The target is a CBS domain protein from Kribbella.

Target sequence: MAELVVGAIMTRNPVAVRPGTLFKDVVCALLAGEVCAVPVIDEGRKLVGIVAEGDILANLEFHGGLDPAPILRTGDGRKRWRMAAATTAAELMANAPCVVRVDTCTDRAARALAHSRQHLLCVVDNELRLVGVVTARNLLTLYQRSDDSIAAEVTALLTAHQGRPARTPADITINVCHGVVVLAGSLTYRSRVEQAGLVTSHVAGVVAVHNQLTYEVDDMLVTGF

Starting nanobody, numbered sequentially along the chain: QVQLQESGGGLVQPGGSLRLSCAASGRTSSIYAMGWFRQAPGKGREFVASITSSFGYTDYTDSVKGRFTISRDNAKNTMYLQMNNLKPEDTATYYCARSDVDDLPADEEDVDHWGQGTQVTVSS

All structures and binding outcomes described here come from computation, not from measurement.

In trial 1, what does D102N do to the binder's CDR3 loop? The starting design, our first template, has no reliable modelled position on the target, so Asp102 has no assignable contacts.

Prediction: A loss, and the template stays. The variant has no reliable position either. The substitution removes a negative charge at nearly constant size, but no contacts explain why that hurts.

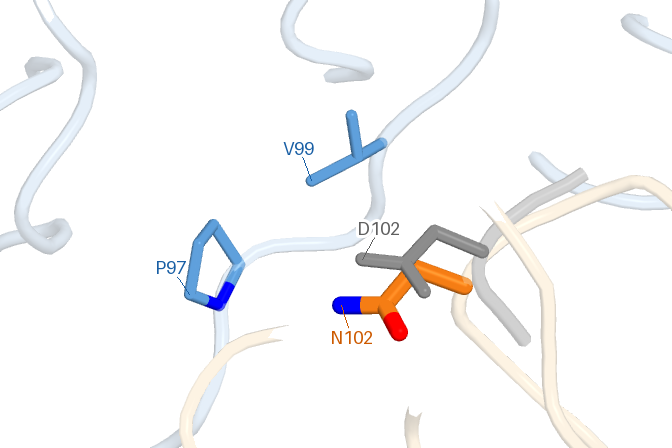
D102N near target Pro97 and Val99, with the old side chain gray, the new one orange and target residues blue. These views use one predicted model apiece and draw its polar contacts as dashes; a bond that most other predictions lack is treated as absent in the text.

How does S29N/S99R fare in trial 2? These binder serines, in CDR1 and CDR3 respectively, have no established partners.

Prediction: The pair brings a loss and is dropped. Adding an amide and a long, positive side chain leaves the binder's placement uncertain, and the cause cannot be traced.

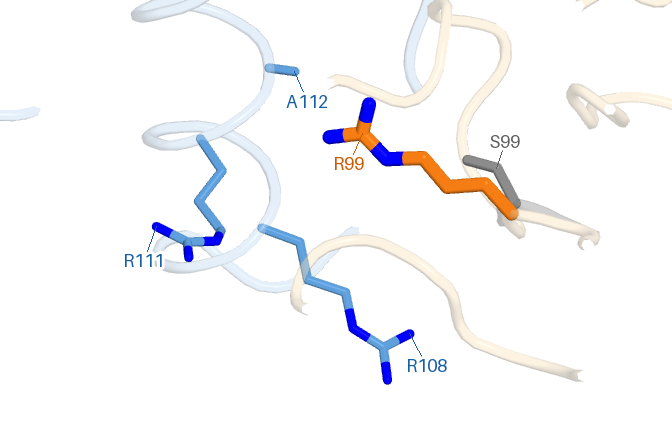
S99R with target Arg108, Arg111 and Ala112.

What about larger hydrophobic side chains, with F55W/V101M in trial 3? Neither the binder's Phe55 in CDR2 nor its Val101 in CDR3 has dependable contacts.

Prediction: This is a loss as well. Tryptophan and methionine offer more surface to bury, yet the model finds no convincing place for them.

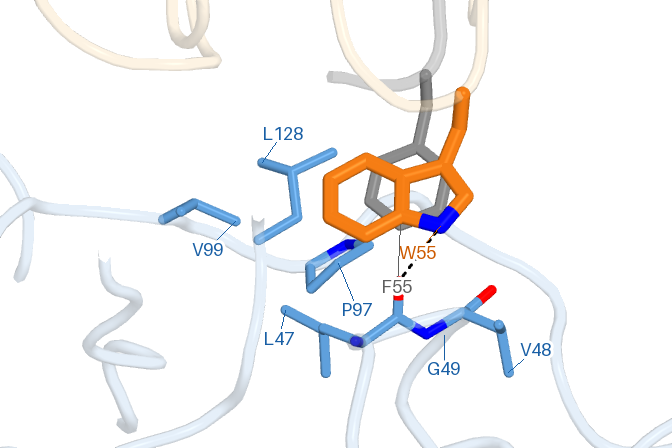
F55W with target Leu47, Val48, Pro97 and Leu128.

Trial 4 moves a negative charge along CDR3, so what follows from S99D/D103M? The binder's Ser99 and Asp103 have no defined partners in the template.

Prediction: Essentially no change, so the template is kept. The binding position remains unresolved, which leaves little to learn about either site.

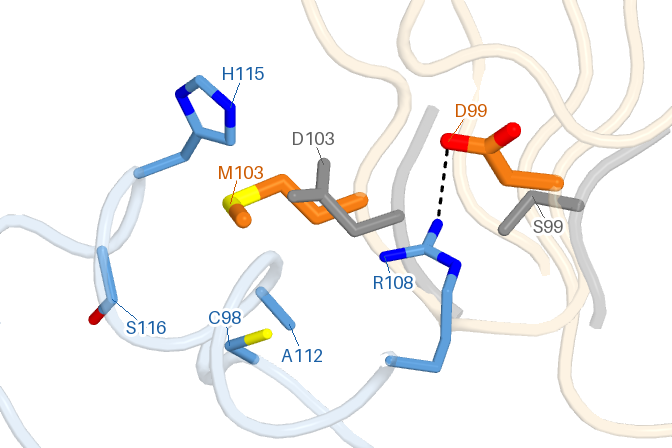
S99D/D103M with target Cys98, Arg108, Ala112 and His115.

What if the binder becomes more positive, through F55K/D100R/D112G in trial 5? Its Phe55 and the two CDR3 aspartates cannot be reliably placed against the target.

Prediction: The result is a loss, again without a dependable complex. The shift in charge or the missing aromatic ring could be responsible, but there are no contacts to decide between them.

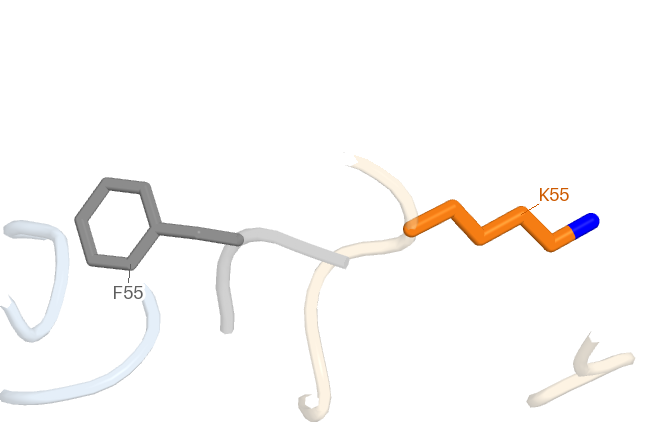
F55K, with the old binder laid onto the new pose and no target residue close enough to draw.

Where does I31V/D102S/E109W lead in trial 6? The binder's Ile31 lies in CDR1, and Asp102 and Glu109 lie in CDR3, all without established contacts.

Prediction: A gain, and this design becomes the template, now with a defined position on the target. Val31 rests against target Val99, Val100 and Arg101. Ser102 touches the same strand and makes a backbone-to-backbone hydrogen bond with target Val99. Trp109 lies against Arg111 and His115 on a target helix, with a backbone hydrogen bond to Arg111. A smaller residue at 31 may fit the strand better while the tryptophan covers the helix, though no single substitution can take the credit.

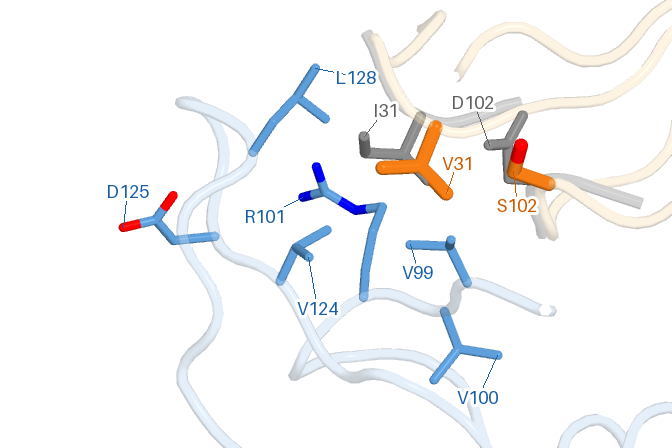
I31V/D102S with target Val99, Val100, Arg101 and Leu128.

What does S102M/D107L/D112E do in trial 7? In the binder's CDR3, Ser102 bonds to the backbone of target Val99, Asp107 grazes target His115, and Asp112 forms a salt bridge with target Arg108.

Prediction: The loss is large, and the binder no longer has a clear placement. Methionine may crowd the backbone pairing, or glutamate's extra carbon may misalign the salt bridge, since keeping a charge does not guarantee keeping its geometry.

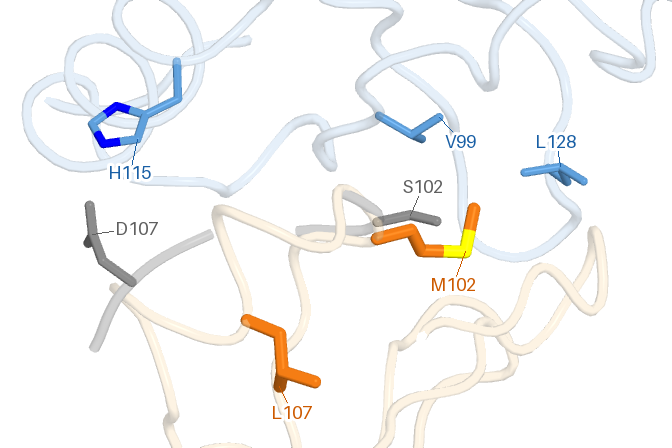
S102M/D107L with target Val99, His115 and Leu128.

Trial 8 alters all three binding loops, so how does S30E/Y57L/V101L turn out? The binder's Ser30 brushes target Asn126 and Leu128, its Tyr57 lies against target Asn95 and Ala96, and its Val101 meets target Val100 and Arg108.

Prediction: It gives a loss, with no trustworthy new contacts. Leucine lacks tyrosine's flat face and reaches farther than valine, so either replacement could spoil a fit. The added charge at 30 may also contribute.

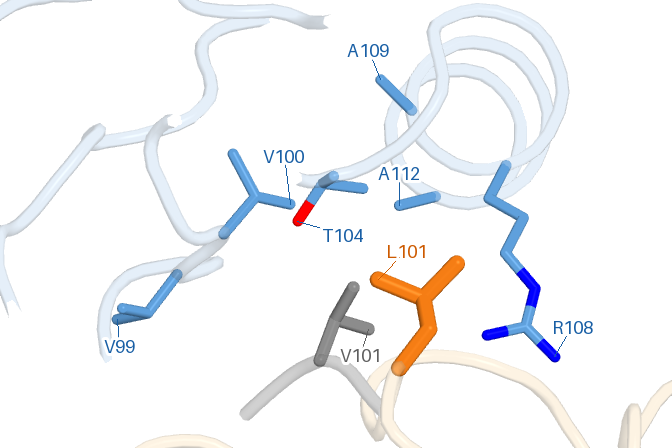
V101L with target Val100, Arg108 and Ala112.

How much do the modest changes of F55Y/S102N matter in trial 9? The binder's Phe55 sits on target Leu47, Val48 and Pro97, while Ser102 pairs with target Val99.

Prediction: A large loss follows, and the complex becomes uncertain. Tyrosine would bring a hydroxyl to a nonpolar patch, where burying it without a partner is costly. Asparagine at 102 is also suspect, having produced a predicted loss alone in trial 1.

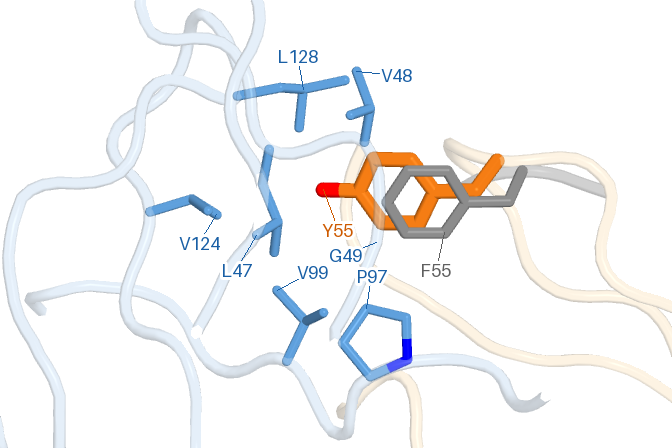
F55Y with target Leu47, Val48, Gly49 and Pro97.

What comes of S99G/D107F in trial 10? The binder's Ser99 hydrogen-bonds to target Arg108, and Asp107 only skims target His115.

Prediction: These substitutions bring a loss and leave the binder without a settled position. Glycine removes the hydroxyl and makes the backbone more flexible, which may loosen CDR3. The effect of the phenylalanine cannot be separated from that.

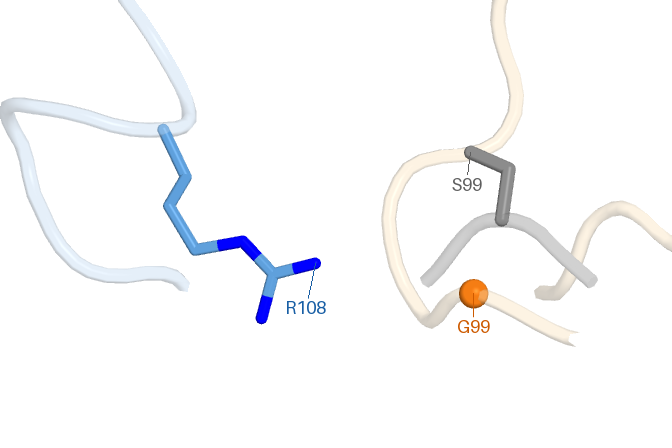
S99G with target Arg108.

What do two aromatic rings and a proline, S30F/S102P/D103F, do in trial 11? The binder's Ser30 lightly touches target Asn126 and Leu128, Ser102 bonds to target Val99, and Asp103 rests on target Cys98.

Prediction: They produce a large loss, with no reliable contacts to inspect. Proline has no backbone amide hydrogen and restricts the chain's shape, so it plausibly disrupts the pairing with the target strand. Either phenylalanine could add to the damage.

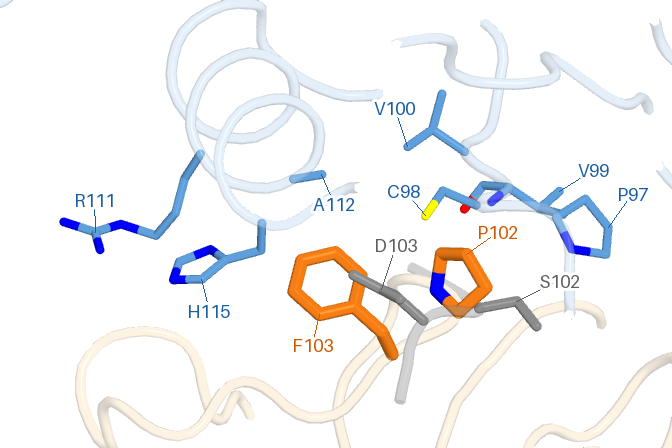
S102P/D103F with target Pro97, Cys98, Val99 and Ala112.

What happens with S54L alone in trial 12? Ser54, in the binder's CDR2, makes only glancing contact with target Val99 and Leu128.

Prediction: This is a gain, and Leu54 joins the template. It now packs against both of those target residues. The likely reason is that a longer, nonpolar side chain covers hydrophobic surface that the small, polar serine can hardly reach.

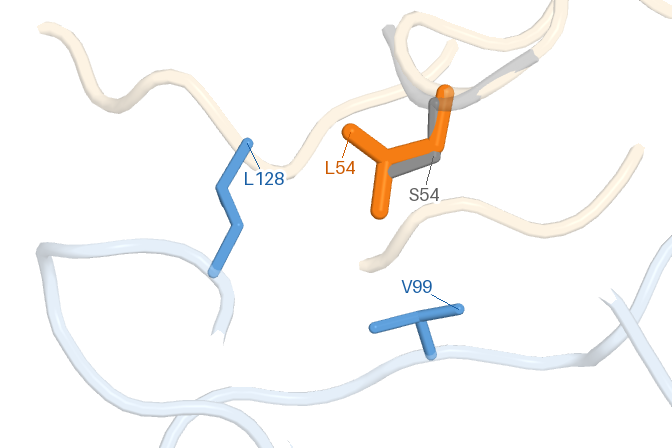
S54L with target Val99 and Leu128.

And what of V31Y alone in trial 13? The binder's Val31 lies against target Val99, Val100 and Arg101.

Prediction: The loss is large, and the defined binding position disappears. Tyrosine is probably too bulky for a site so close to the target strand. That reading also fits trial 6, where trimming isoleucine to valine is part of a predicted gain.

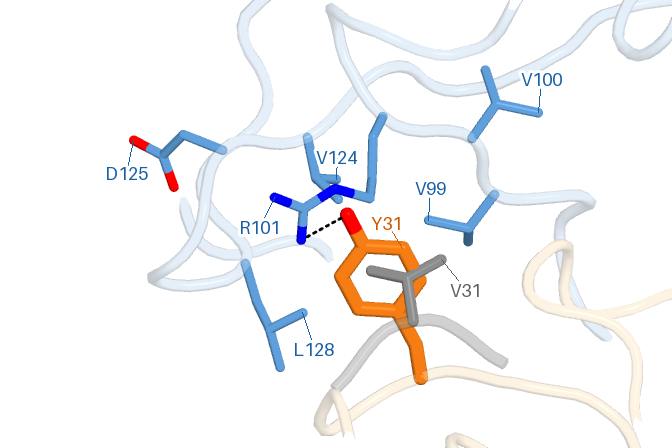
V31Y with target Val99, Val100, Arg101 and Leu128.

How does S30G/L54F/S102K compare in trial 14? The binder's Ser30 just reaches target Leu128, Leu54 covers target Val99 and Leu128, and Ser102 holds the backbone bond to Val99.

Prediction: Here too the loss is large, and the placement is unresolved. Lysine brings length and positive charge near target Arg108 and Arg111, which may repel it. A rigid phenylalanine may also fit less well than leucine, and glycine may loosen CDR1.

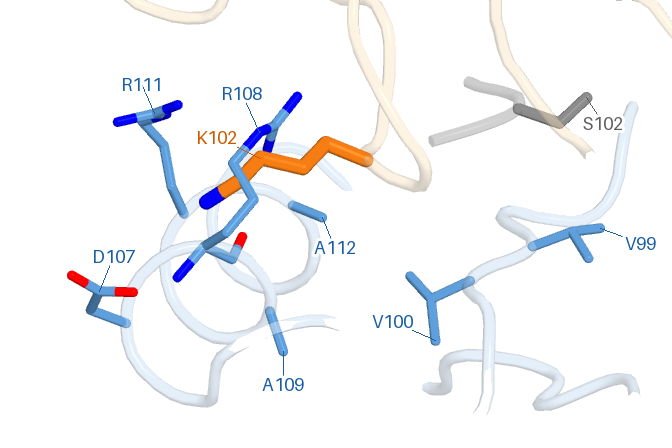
S102K, with the variant laid onto the earlier design's pose, near target Val99, Val100, Arg108 and Arg111.

What is the effect of L54E/F55W/D112G in trial 15? The binder's Leu54 contacts target Val99 and Leu128, and Phe55 contacts target Leu47, Val48 and Pro97. Its Asp112 lies against target Arg108 and forms salt bridges with both Arg108 and Arg111.

Prediction: A large loss, with no credible complex remaining. Each substitution offers a possible cause: glutamate puts a charge on hydrophobic surface, tryptophan may overfill the phenylalanine's site, and glycine gives up the salt bridges.

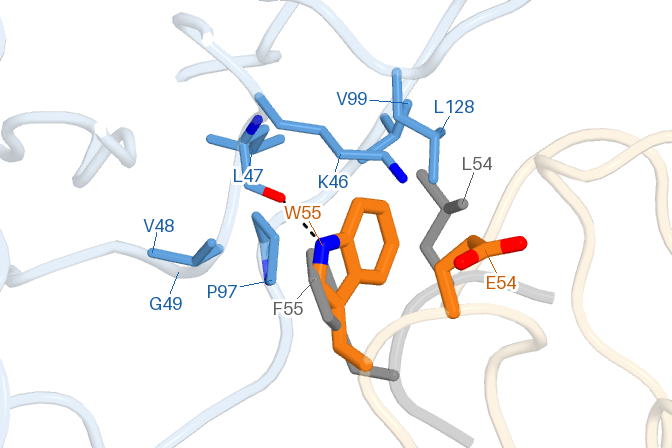
L54E/F55W with target Leu47, Val48, Pro97, Val99 and Leu128.

Where does Y57F/S102D/D103I take the design in trial 16? The binder's Tyr57 rests on target Asn95 and Ala96, Ser102 pairs with target Val99, and Asp103 touches target Cys98.

Prediction: The set yields a gain and is carried forward. Phe57 keeps the same partners, suggesting that the hydroxyl is dispensable. Asp102, the starting residue restored, keeps the backbone bond, so that bond does not require serine. Ile103 touches target Cys98 and now also Ala112, while Phe55 loses contact with target Leu47. Better nonpolar packing at 103 is a plausible explanation, though the trial does not isolate it.

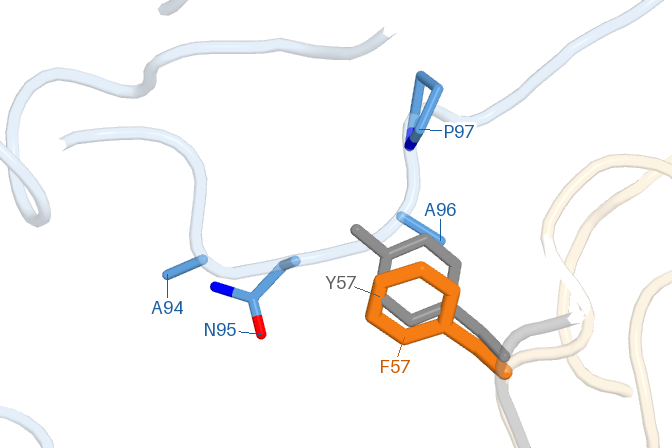
Y57F with target Ala94, Asn95, Ala96 and Pro97.

What does I103Y/L104P do in trial 17? In the binder's CDR3, Ile103 sits against target Cys98 and Ala112, whereas Leu104 has no consistent partner.

Prediction: A large gain makes this the template. Tyr103 lies against target Pro97, Cys98 and Ser116 and hydrogen-bonds to the backbone of Arg117, while Pro104 meets target Ala96. Elsewhere, Phe55 regains target Leu47 and Val101 picks up target Ala112. Tyrosine seems suited to a site with both nonpolar surface and an available backbone group, and proline may hold the loop in shape. Their separate shares are unknown.

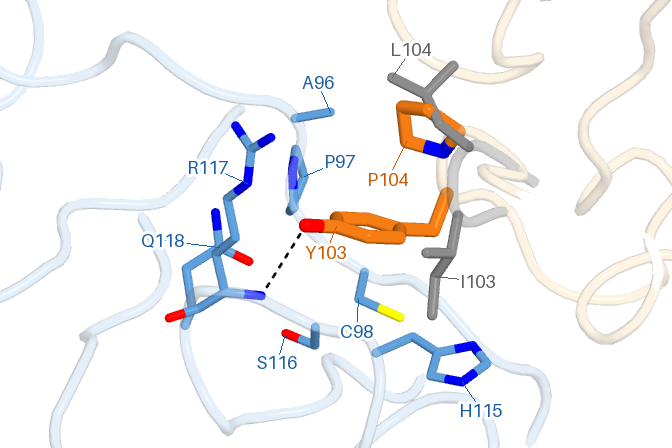
I103Y/L104P with target Ala96, Pro97, Cys98, Ser116 and Arg117.

The best design overall is the one from trial 17, with a confidently modelled interface and a large predicted gain over the start. It carries I31V/S54L/Y57F/D103Y/L104P/E109W.

Final sequence: QVQLQESGGGLVQPGGSLRLSCAASGRTSSVYAMGWFRQAPGKGREFVASITSLFGFTDYTDSVKGRFTISRDNAKNTMYLQMNNLKPEDTATYYCARSDVDYPPADEWDVDHWGQGTQVTVSS

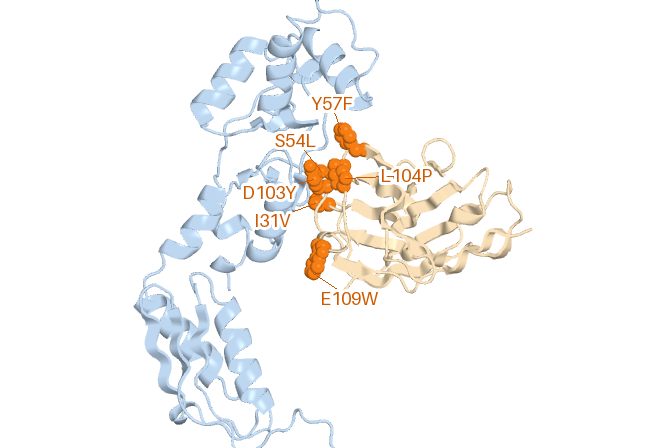
The whole final complex, with the target pale blue, the binder pale orange and the side chains that differ from the start as orange spheres.

So what does this target want from a binder? Along the target strand from Cys98 to Arg101, the predictions favor compact side chains, with valine at binder positions 31 and 101, and a backbone hydrogen bond from position 102, supplied by aspartate or serine. The binder's Ser29 adds a hydrogen bond to target Arg101.

Around that strand, they favor nonpolar cover from CDR2: Leu54 on target Val99 and Leu128, Phe55 on target Leu47, Val48 and Pro97, and Phe57 on target Asn95 and Ala96. In CDR3 they favor Tyr103, which both packs and hydrogen-bonds, together with Pro104. The target helix takes polar partners, with binder Ser99, Asp110 and Asp112 engaging Arg108, and Asp110 also bonding to His115. Trp109 is retained but is not among the final contacts, so its role is uncertain.

The clearest thing to avoid, according to the predictions, is a bulky ring at binder position 31. Asparagine at 102 is also disfavored, although it resembles aspartate in size. On weaker evidence, from combined substitutions, the predictions argue against long side chains or proline at 102, a charge or a ring at 54, replacing Phe55, and altering the residues at 99 and 112 that hold target Arg108.